# Fitting an antibody to a YiiD C-terminal domain

The binder covers a helix with a mix of hydrophobic and charged side chains, the loop that follows it, and a neighbouring patch of strand. This surface belongs to a YiiD C-terminal domain-containing protein from Xanthomonadales, and the binder is an antibody Fv. All structures and binding outcomes here are model predictions, and experiments might show something different.

Target sequence: MLRSMPPVTAMALRVEGLEADCLRLSAPLSANLNDKGCAFGGSLSGLMTLACWSLCVVELDLRGQRPDVYVQDSSVRYLAPLFDDLVAEATLMDDTDWDAMAAALATRGRARARLQAVIRLPDGRPAATLEGRFVAIAANAARPDTA

Starting Fv: VH: QVQLQQSGPGLVKPSGTLSLTCAVSGASISDGAYYSWVRQSPGRGLEWIGGILFIEITIYSPSLKSRVTMSVDQPKNQFSLHLTSVTAADTAVYYCARKDLYVPYWGQGTLVTVSS VL: DIQLTQSPSSLSVSVGDRVTITCRASQAISNNFAWYQQKPGKAPKLLLYAVSNLQSGVPSRFSGSGSGTDFTLTISSLQPEDFATYYCQHNLRNWFFGGGTKVEIK

In silico complex, binder last:
């Protein structure tokens, strides 16, 4: 899944796991340096986007759905330079429900969710944040069997 | 037609590491199914240990999280369980399982005894 | 954490009886829900998945129903081979099992 994408390989991304409805991904600073010796902004936004995307894929798969998941839009804030490994934590935003999303996908062939992610400094303050809208589209929702 | 074949030692010393492997045939381990371990003992009944999907996304039982590791060997199409610091309370029949969408399938089970 | 409470914990019944086993979840759960039969010394055998779908090779006398917090396994006319222990399961992210219902000959 994640390891099949060349940019992900370059980031040396690791999956830390899914716990308490939060998906955690990491990447070493050494593979994600900018020209100033801190975390590359593209890696910060990329890791947070992938964490949200992966959470959608996992939560829908667990609920019997294997859609294509796309980013519709996102907003990223860069709050402080990070001189340590990148750890992105992704969660569903308040007013979205994975069960409802899976049901909409099953009945209408598409569903939307708002997700958020954070990468923190060692002291726990945010280094970067993301909020985004993600769209799930059923891979075979309306396609007739032609064979 | 998917088959789960368990392997691993049935006897583990206290404080040691319990290690079991489940070989999958008839499906790819990267197929999006949820690959899991469950154990059963007279005192605790059926107890879920953890699961893994997409080869690397792990979810562990909170009560075992500090002692459990699961992993996938994708070239061999296998997934494994490691449980550290075992005691007699970890004596159980251990099952691997695969849930594809809604349908769970179980391996045949391996009795693991923790004893001197 | 979700707790599944099976009722009754045991039954004494005769061949031909209608058997009903309930499984109550501590909170509303999805249809990621299965029933198993287990005989001594054997692995659990899947009977029903997604609440009500009969597994291939399982006799039609077995049926399942429910939603939310309340789920039921029914055996319409008990056969001699149905004396066993039955378990419910919620199998979404974390998996949770009921404590079992032992069905014994009267």
């Amino acid at each position: 899944m994640l390891r099949s994408m060349p940019p992900v390989t370059a980031m040396a991304l690791r999956v830390e796991g899914l716990e308490a409805d939060c998906l955690r991904l990491s990447a070493p600073l050494s593979a994600n340096l900018n020209d100033k010796g801190c975390a590359f902004g593209g890696s910060l936004s990329g890791l947070m986007t992938l964490a949200c995307w992966s959470l959608c894929v996992v939560e829908l798969d667990l609920r019997g759905q294997r859609p294509d998941v796309y980013v519709q839009d996102s907003s990223v804030r860069y709050l402080a330079p990070l001189f340590d490994d990148l750890v992105a934590e992704a969660t569903l935003m308040d007013d979205t429900d994975w069960d409802a999303m899976a049901a909409a996908l099953a009945t209408r062939g598409r569903a939307r969710a708002r997700l958020q992610a954070v990468i923190r400094l060692p002291d726990g303050r945010p280094a970067a944040t993301l909020e985004g809208r993600f769209v799930a589209i059923a891979a075979n929702a309306a396609r007739p069997d032609t064979a | 037609q998917v088959q789960l074949q368990q392997s691993g030692p049935g006897l583990v010393k206290p404080s040691g590491t319990l290690s079991l492997t489940c070989a999958v045939s008839g499906a790819s381990i990267s197929d999006g199914a949820y690959y899991s371990w469950v154990r059963q003992s007279p005192g605790r009944g059926l107890e879920w240990i953890g699961g893994i999907l997409f080869i690397e996304i792990t979810i562990y039982s909170p009560s075992l999280k500090s002692r459990v590791t699961m992993s996938v060997d994708q070239p061999k199409n296998q997934f494994s369980l490691h449980l550290t610091s075992v005691t007699a309370a970890d004596t159980a029949v251990y099952y691997c399982a695969r849930k594809d969408l809604y349908v769970p399938y179980w391996g045949q089970g391996t009795l693991v005894t923790v004893s001197s | 954490d979700i707790q599944l409470t099976q009722s009754p914990s045991s039954l004494s019944v005769s061949v031909g009886d209608r058997v009903t086993i309930t499984c109550r979840a501590s909170q509303a759960i999805s249809n990621n829900f299965a029933w198993y039969q287990q005989k001594p010394g054997k692995a659990p055998k899947l009977l029903l998945y997604a609440v009500s779908n009969l597994q291939s090779g399982v006799p039609s006398r077995f049926s399942g129903s429910g939603s939310g917090t309340d789920f039921t396994l029914t055996i319409s006319s008990l056969q001699p081979e149905d004396f066993a222990t039955y378990y419910c399961q919620h199998n979404l992210r974390n998996w949770f099992f009921g404590g079992g219902t032992k069905v014994e000959i009267k």

Heavy- and light-chain residues carry the prefixes H: and L:, and target residues have none. Numbering is sequential along each chain and follows no antibody scheme.

At the start, CDR-H2 lies against helix residues V57, V58 and D61 and strand residues V15 and L18. CDR-L3 meets E59, L62 and R63 further along the helix, while CDR-H1 and CDR-H3 reach the loop at G64 and R66. Each round mutates the baseline, the best design so far, and is compared with it.

## The helix and its flanks

Round 1 combines H:G32N + H:Y102F + L:R93K, and the predicted binding is about unchanged. In CDR-H1, H:N32 keeps the backbone hydrogen bond to R66 and adds packing there. In CDR-L3, lysine preserves arginine's salt bridges with D21 and E59. In CDR-H3, H:F102 lacks the tyrosine hydroxyl and loses the hydrogen bond to the R63 backbone. These changes may offset one another or each matter little, and the baseline stays.

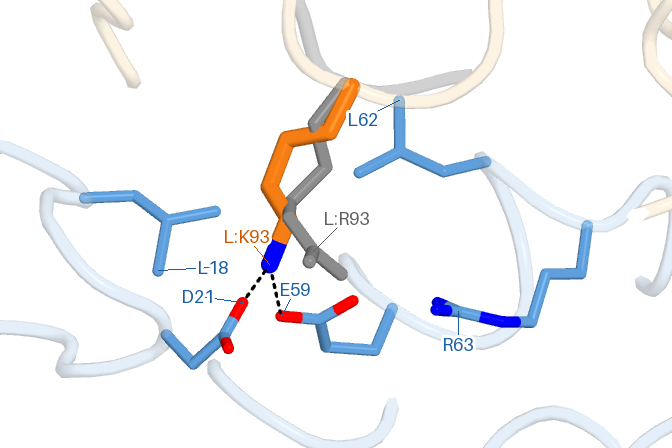
L:R93K near L18, D21, E59, L62 and R63, with the old side chain gray, the new one orange and target residues blue. Each close-up shows one of several predicted models, with close polar atoms joined by dashes; the discussion ignores those that don't recur across predictions.

In round 2, H:I57W gives a poorer predicted binder. The CDR-H2 isoleucine rests on V15 and V58, and tryptophan also reaches G17, L23, L25 and S54. However, the backbone hydrogen bond between H:T58 and L18 disappears. The bulky ring may fit only by displacing its own loop, so wider contact need not mean a better fit.

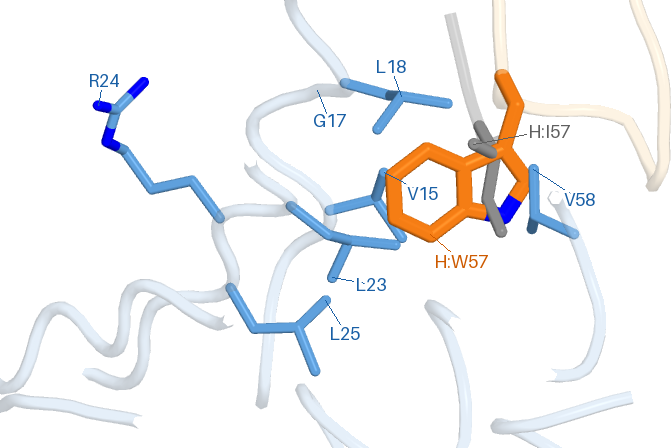
H:I57W beside V15, G17, L18, L23, L25 and V58.

Round 3 brings H:K99Y + H:L101Q to CDR-H3 and scores far below the baseline in the prediction. Originally H:K99 only grazes L62, while H:L101 lies against G64 and R66. The variant has no reliable pose, so we cannot tell whether the added ring, the lost charge or the polar replacement for leucine is responsible.

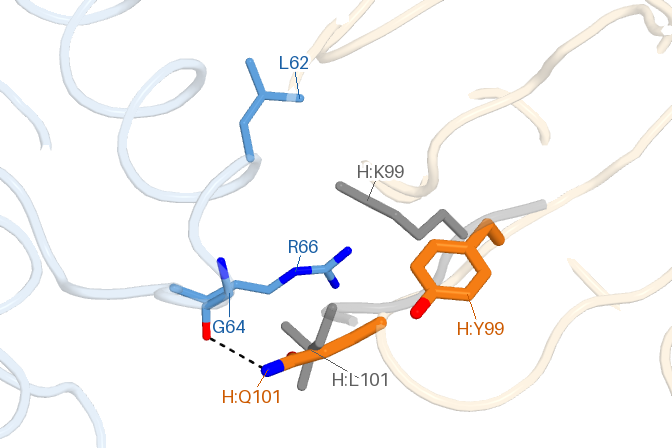
H:K99Y + H:L101Q with L62, G64 and R66.

With H:I57A + H:T58E + H:L101Y in round 4, the modelled interaction gets much weaker. Alanine touches G17 in place of V15 and V58, H:E58 lacks the backbone bond to L18, and H:Y101 trades R66 for R143. The whole pose shifts, plausibly because hydrophobic supports in both CDR-H2 and CDR-H3 change at once.

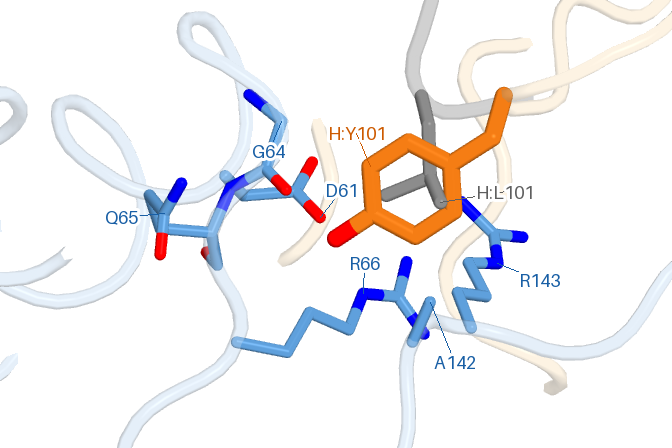
H:L101Y near G64, R66 and R143.

Round 5, H:I59A + L:N32D + L:L92Y, comes out far behind in the prediction. In the baseline, H:I59 covers L18, L:L92 covers L62 and R63, and L:N32 in CDR-L1 brushes L62. The mutations shrink one hydrophobic side chain, enlarge another and add a charge. No dependable pose emerges to separate their effects.

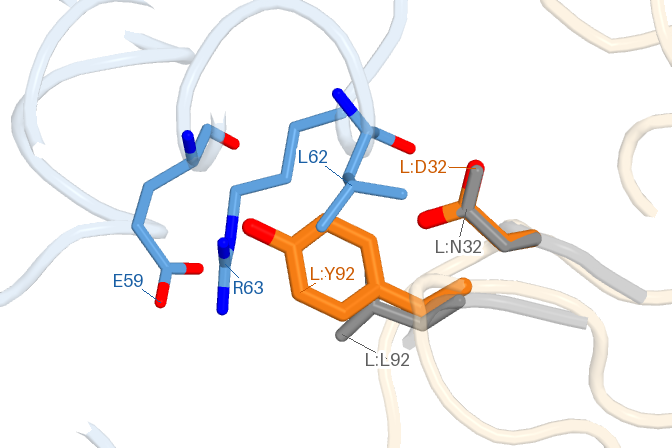
L:N32D + L:L92Y near E59, L62 and R63, with the variant laid onto the earlier design's pose.

Round 6 tries H:G32R + H:A33G and leaves predicted binding much as it was. Arginine forms a salt bridge with D61, but it gives up the backbone bond to R66 and brings its own positive charge close to that residue. Attraction and repulsion may roughly cancel. H:G33, like the alanine, hardly meets R66. The starting design remains the baseline.

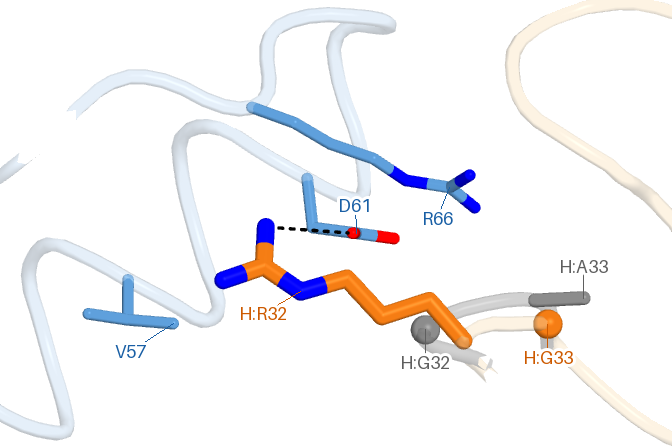
H:G32R + H:A33G beside V57, D61 and R66.

H:L53I + H:F54I + L:L92F, in round 7, is a poorer predicted binder. The H:F54 ring spans M1, V57, V58 and D61, whereas isoleucine reaches only V57 and D61. H:I53 keeps V58 and exchanges D61 for L62, and L:F92 retains the leucine's partners. Reduced coverage by CDR-H2 is a plausible cause, though no mutation is tested alone.

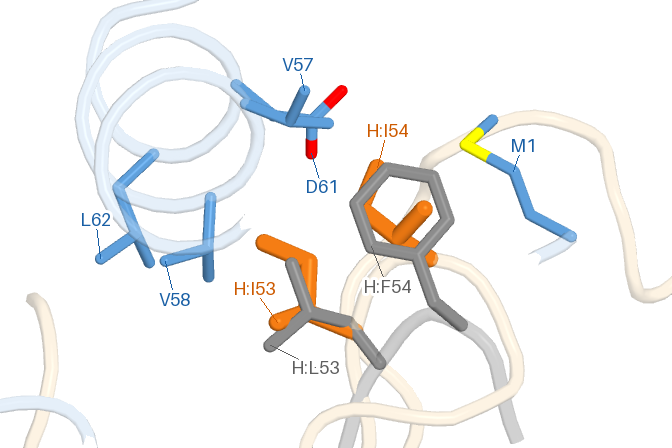
H:L53I + H:F54I against M1, V57, V58, D61 and L62.

## The light-chain edge

Round 8 makes H:D31L + L:S30L + L:L92F and finishes level with the baseline in the prediction, so it is not kept. H:L31 loses the aspartate's faint contact with R66, while L:L30 settles against D99, which serine scarcely reaches. L:F92 again lies on L62 and R63. Phenylalanine is tolerable in this company, which points tentatively to the CDR-H2 mutations in round 7.

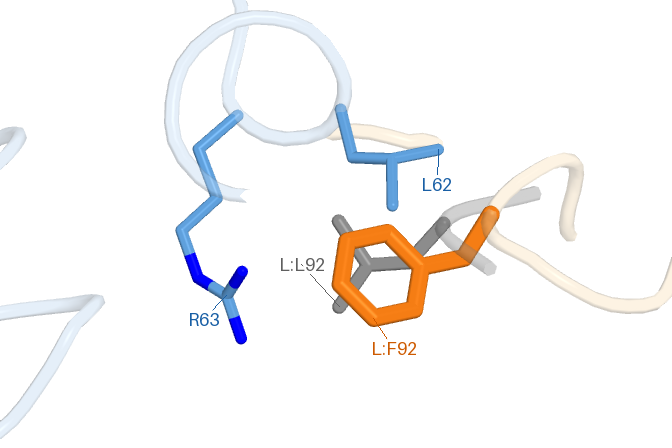
L:L92F against L62 and R63.

In round 9, L:R93H makes the modelled interaction stronger. Arginine forms salt bridges with D21 and E59 but sits close to the positive R63. Histidine gives up those bridges, hydrogen-bonds to E59 and packs against L18, E59 and L62. A compact, mostly neutral ring probably suits this mixed surface by keeping a polar contact without the repulsion. This becomes the baseline.

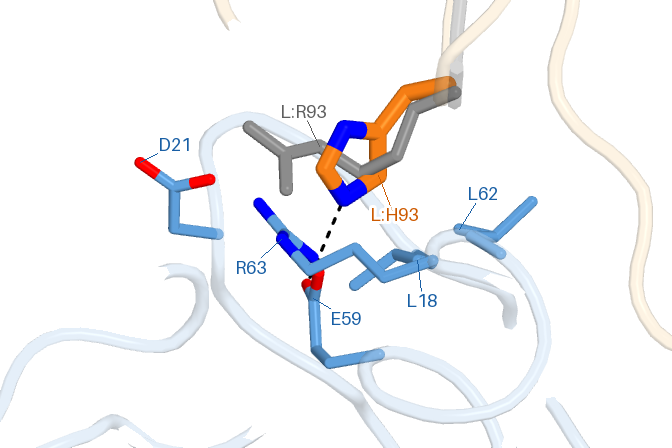
L:R93H among L18, D21, E59, L62 and R63.

Round 10, H:T58P + H:I59M + L:L92I, scores below the new baseline in the prediction. H:T58 by now only skims G17 and L18, and proline makes no steady contact. Methionine leaves the isoleucine's place on L18, while L:I92 keeps L62 and R63. Hydrogen bonds from H:G32 and H:Y102 also vanish, suggesting a disturbance that spreads beyond the mutated sites.

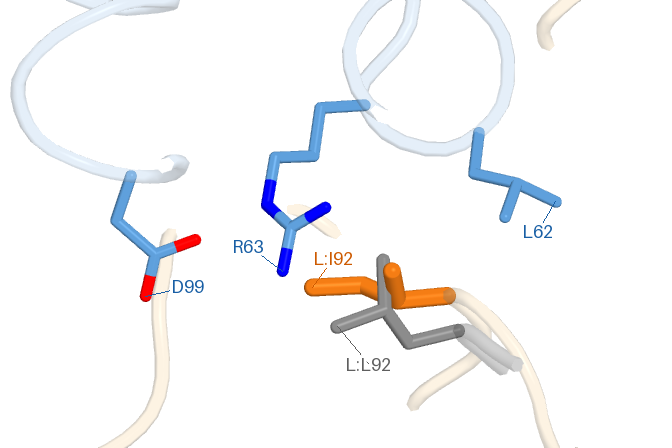
L:L92I near L62, R63 and D99.

## Around R3 and the R66 loop

Round 11 introduces H:E56K alone, and the modelled interaction weakens. This CDR-H2 glutamate pairs with R3 and rests on V15. Lysine loses both contacts and places a positive charge beside R3, so repulsion is a likely contributor.

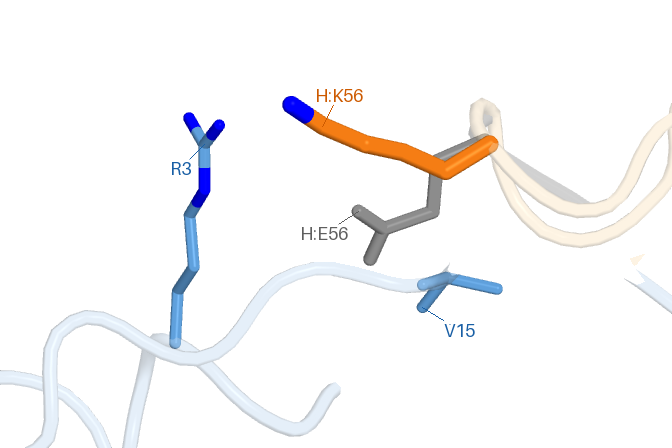
H:E56K near R3 and V15.

H:G32N + H:Y102W + L:L92D makes round 12 a far poorer predicted binder. H:N32 preserves the backbone bond to R66, and H:W102 keeps G64 but loses the bond to R63. L:D92 gains a salt bridge with R63, yet abandons the leucine's packing and approaches the negative D99. Since round 1 tolerates H:G32N, suspicion falls on the other two mutations.

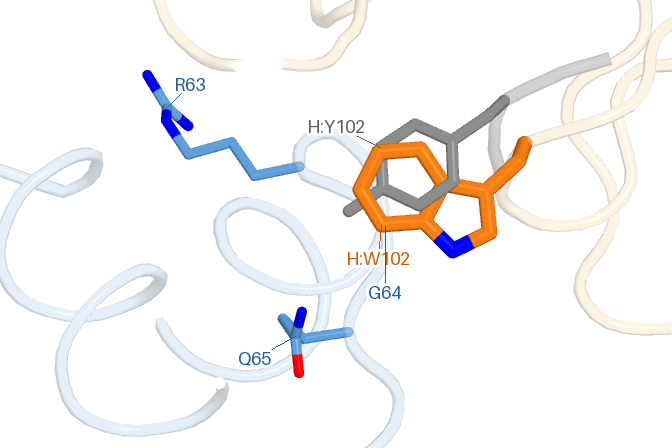
H:Y102W beside R63, G64 and Q65.

Round 13 pairs H:G32P + L:S30N and comes out ahead in the prediction. Proline keeps the backbone bond to R66, adds packing there and may stiffen CDR-H1. Asparagine reaches further than serine, both packing against D99 and hydrogen-bonding to it. Either could supply the gain, and both enter the baseline.

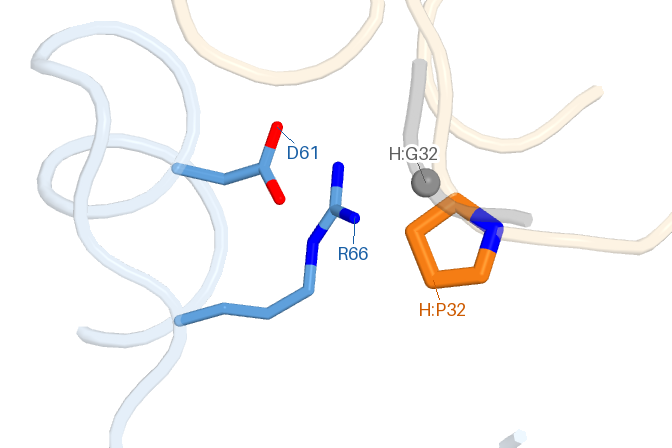
H:G32P next to D61 and R66.

For round 14, H:F54N + H:D100E + L:N30H, the prediction falls below the baseline. H:E100 maintains the salt bridge with R66, and L:H30 maintains the contacts with D99. H:N54, however, loses the ring's packing on M1, V57 and D61, and the salt bridge between H:E56 and R3 also goes. As in round 7, removing the aromatic ring is a reasonable but unproven explanation.

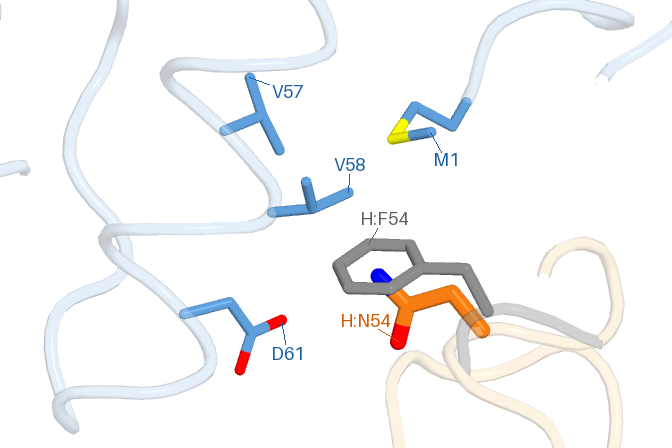
H:F54N near M1, V57, V58 and D61.

Round 15 tests H:Y102D, with no clear change in predicted binding. Tyrosine lies on R63 and G64 and bonds to the R63 backbone, whereas aspartate hardly reaches G64. These contacts appear dispensable, which shifts suspicion in round 12 toward L:L92D, although a bulky tryptophan could have its own cost. The baseline keeps tyrosine.

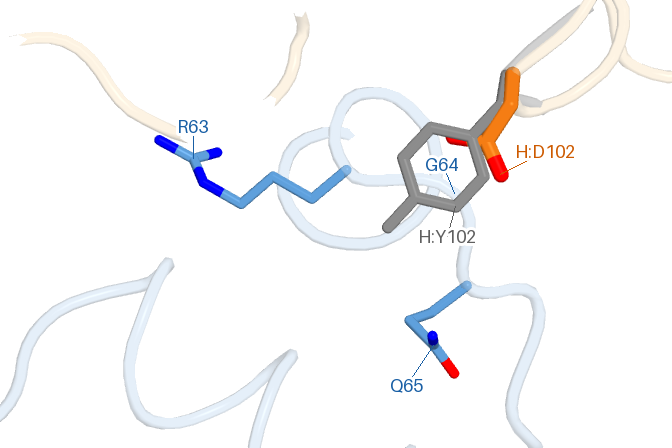
H:Y102D beside R63, G64 and Q65.

## Heavy-chain positions near L62 and V15

In round 16, H:Y34F is about as good a predicted binder as the baseline. Either ring in this CDR-H1 position rests on L62, so the hydroxyl seems to add little. The mutation is not carried forward.

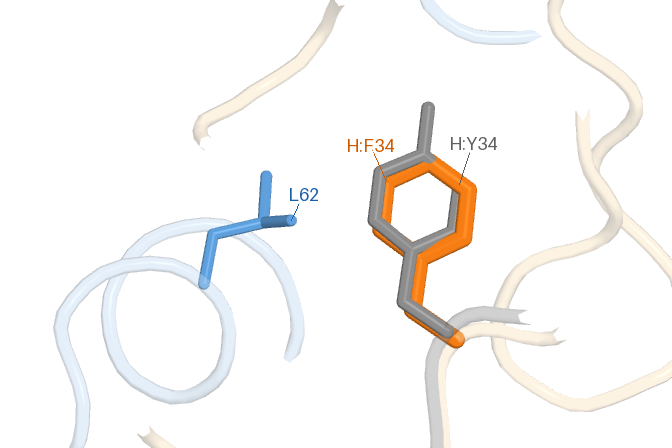
H:Y34F against L62.

Round 17 combines H:Y35D + H:E56G + H:V103I and scores above the baseline in the prediction. H:35 and H:103 make no steady target contact before or after. Glycine gives up the salt bridge with R3 and most contact with V15, and CDR-H2 repacks. H:I55 gains V58 as H:L53 loses it, and H:I57 moves from V15 to L23.

Glycine may let the loop settle without the repulsion that lysine brings, but indirect effects of the other two mutations are equally possible. All three are kept.

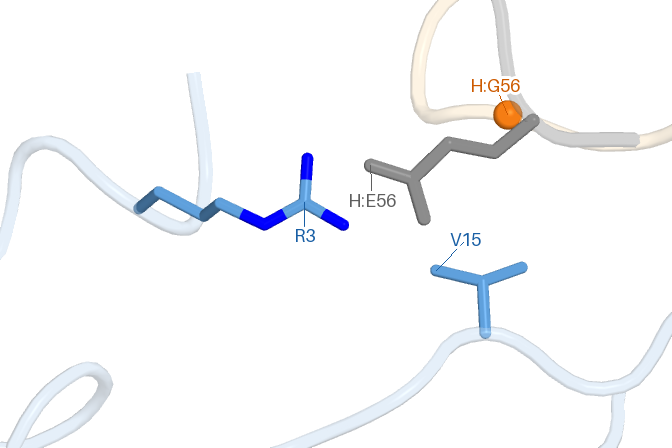
H:E56G near R3 and V15.

## What the surface asks of a binder

The round 17 design is the best overall, a far better predicted binder than the start, with a confidently modelled interface. It carries H:G32P + H:Y35D + H:E56G + H:V103I + L:S30N + L:R93H.

Final Fv: VH: QVQLQQSGPGLVKPSGTLSLTCAVSGASISDPAYDSWVRQSPGRGLEWIGGILFIGITIYSPSLKSRVTMSVDQPKNQFSLHLTSVTAADTAVYYCARKDLYIPYWGQGTLVTVSS VL: DIQLTQSPSSLSVSVGDRVTITCRASQAINNNFAWYQQKPGKAPKLLLYAVSNLQSGVPSRFSGSGSGTDFTLTISSLQPEDFATYYCQHNLHNWFFGGGTKVEIK

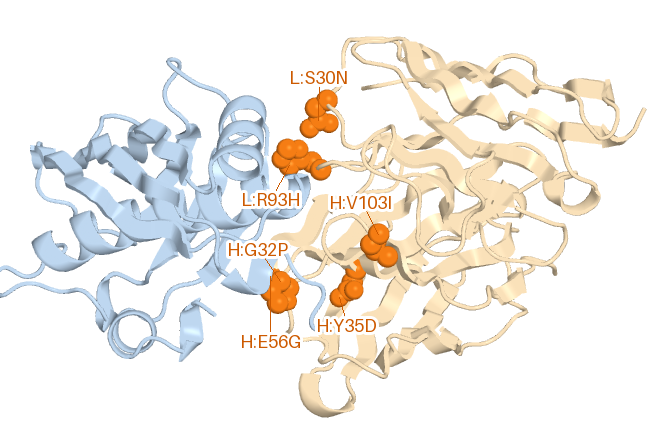
The final complex, with the target pale blue, the binder pale orange and side chains that differ from the start as orange spheres.

The predictions favor hydrophobic cover over the helix and adjacent strands. H:F54 offers an aromatic ring to M1, V57 and D61, while H:I55 and H:I57 put medium-sized branched side chains around V58. L62 is enclosed by H:L53, L:L92 and a ring at H:34, where tyrosine and phenylalanine serve alike.

Around that centre, they favor neutral hydrogen-bonding side chains for the acidic residues: histidine at L:93 for E59 and, less certainly, asparagine at L:30 for D99. R66 is held by the acidic H:D100, the hydrophobic H:L101 and the backbone of H:P32. The contacts of H:Y102 and the salt bridge to R3 appear optional.

The clearest things to avoid are tryptophan at H:57 and a positive charge at H:56. Combined mutations also argue, more tentatively, against shrinking H:F54 or H:I57, replacing H:I59 or H:L101, and putting a negative charge at L:92.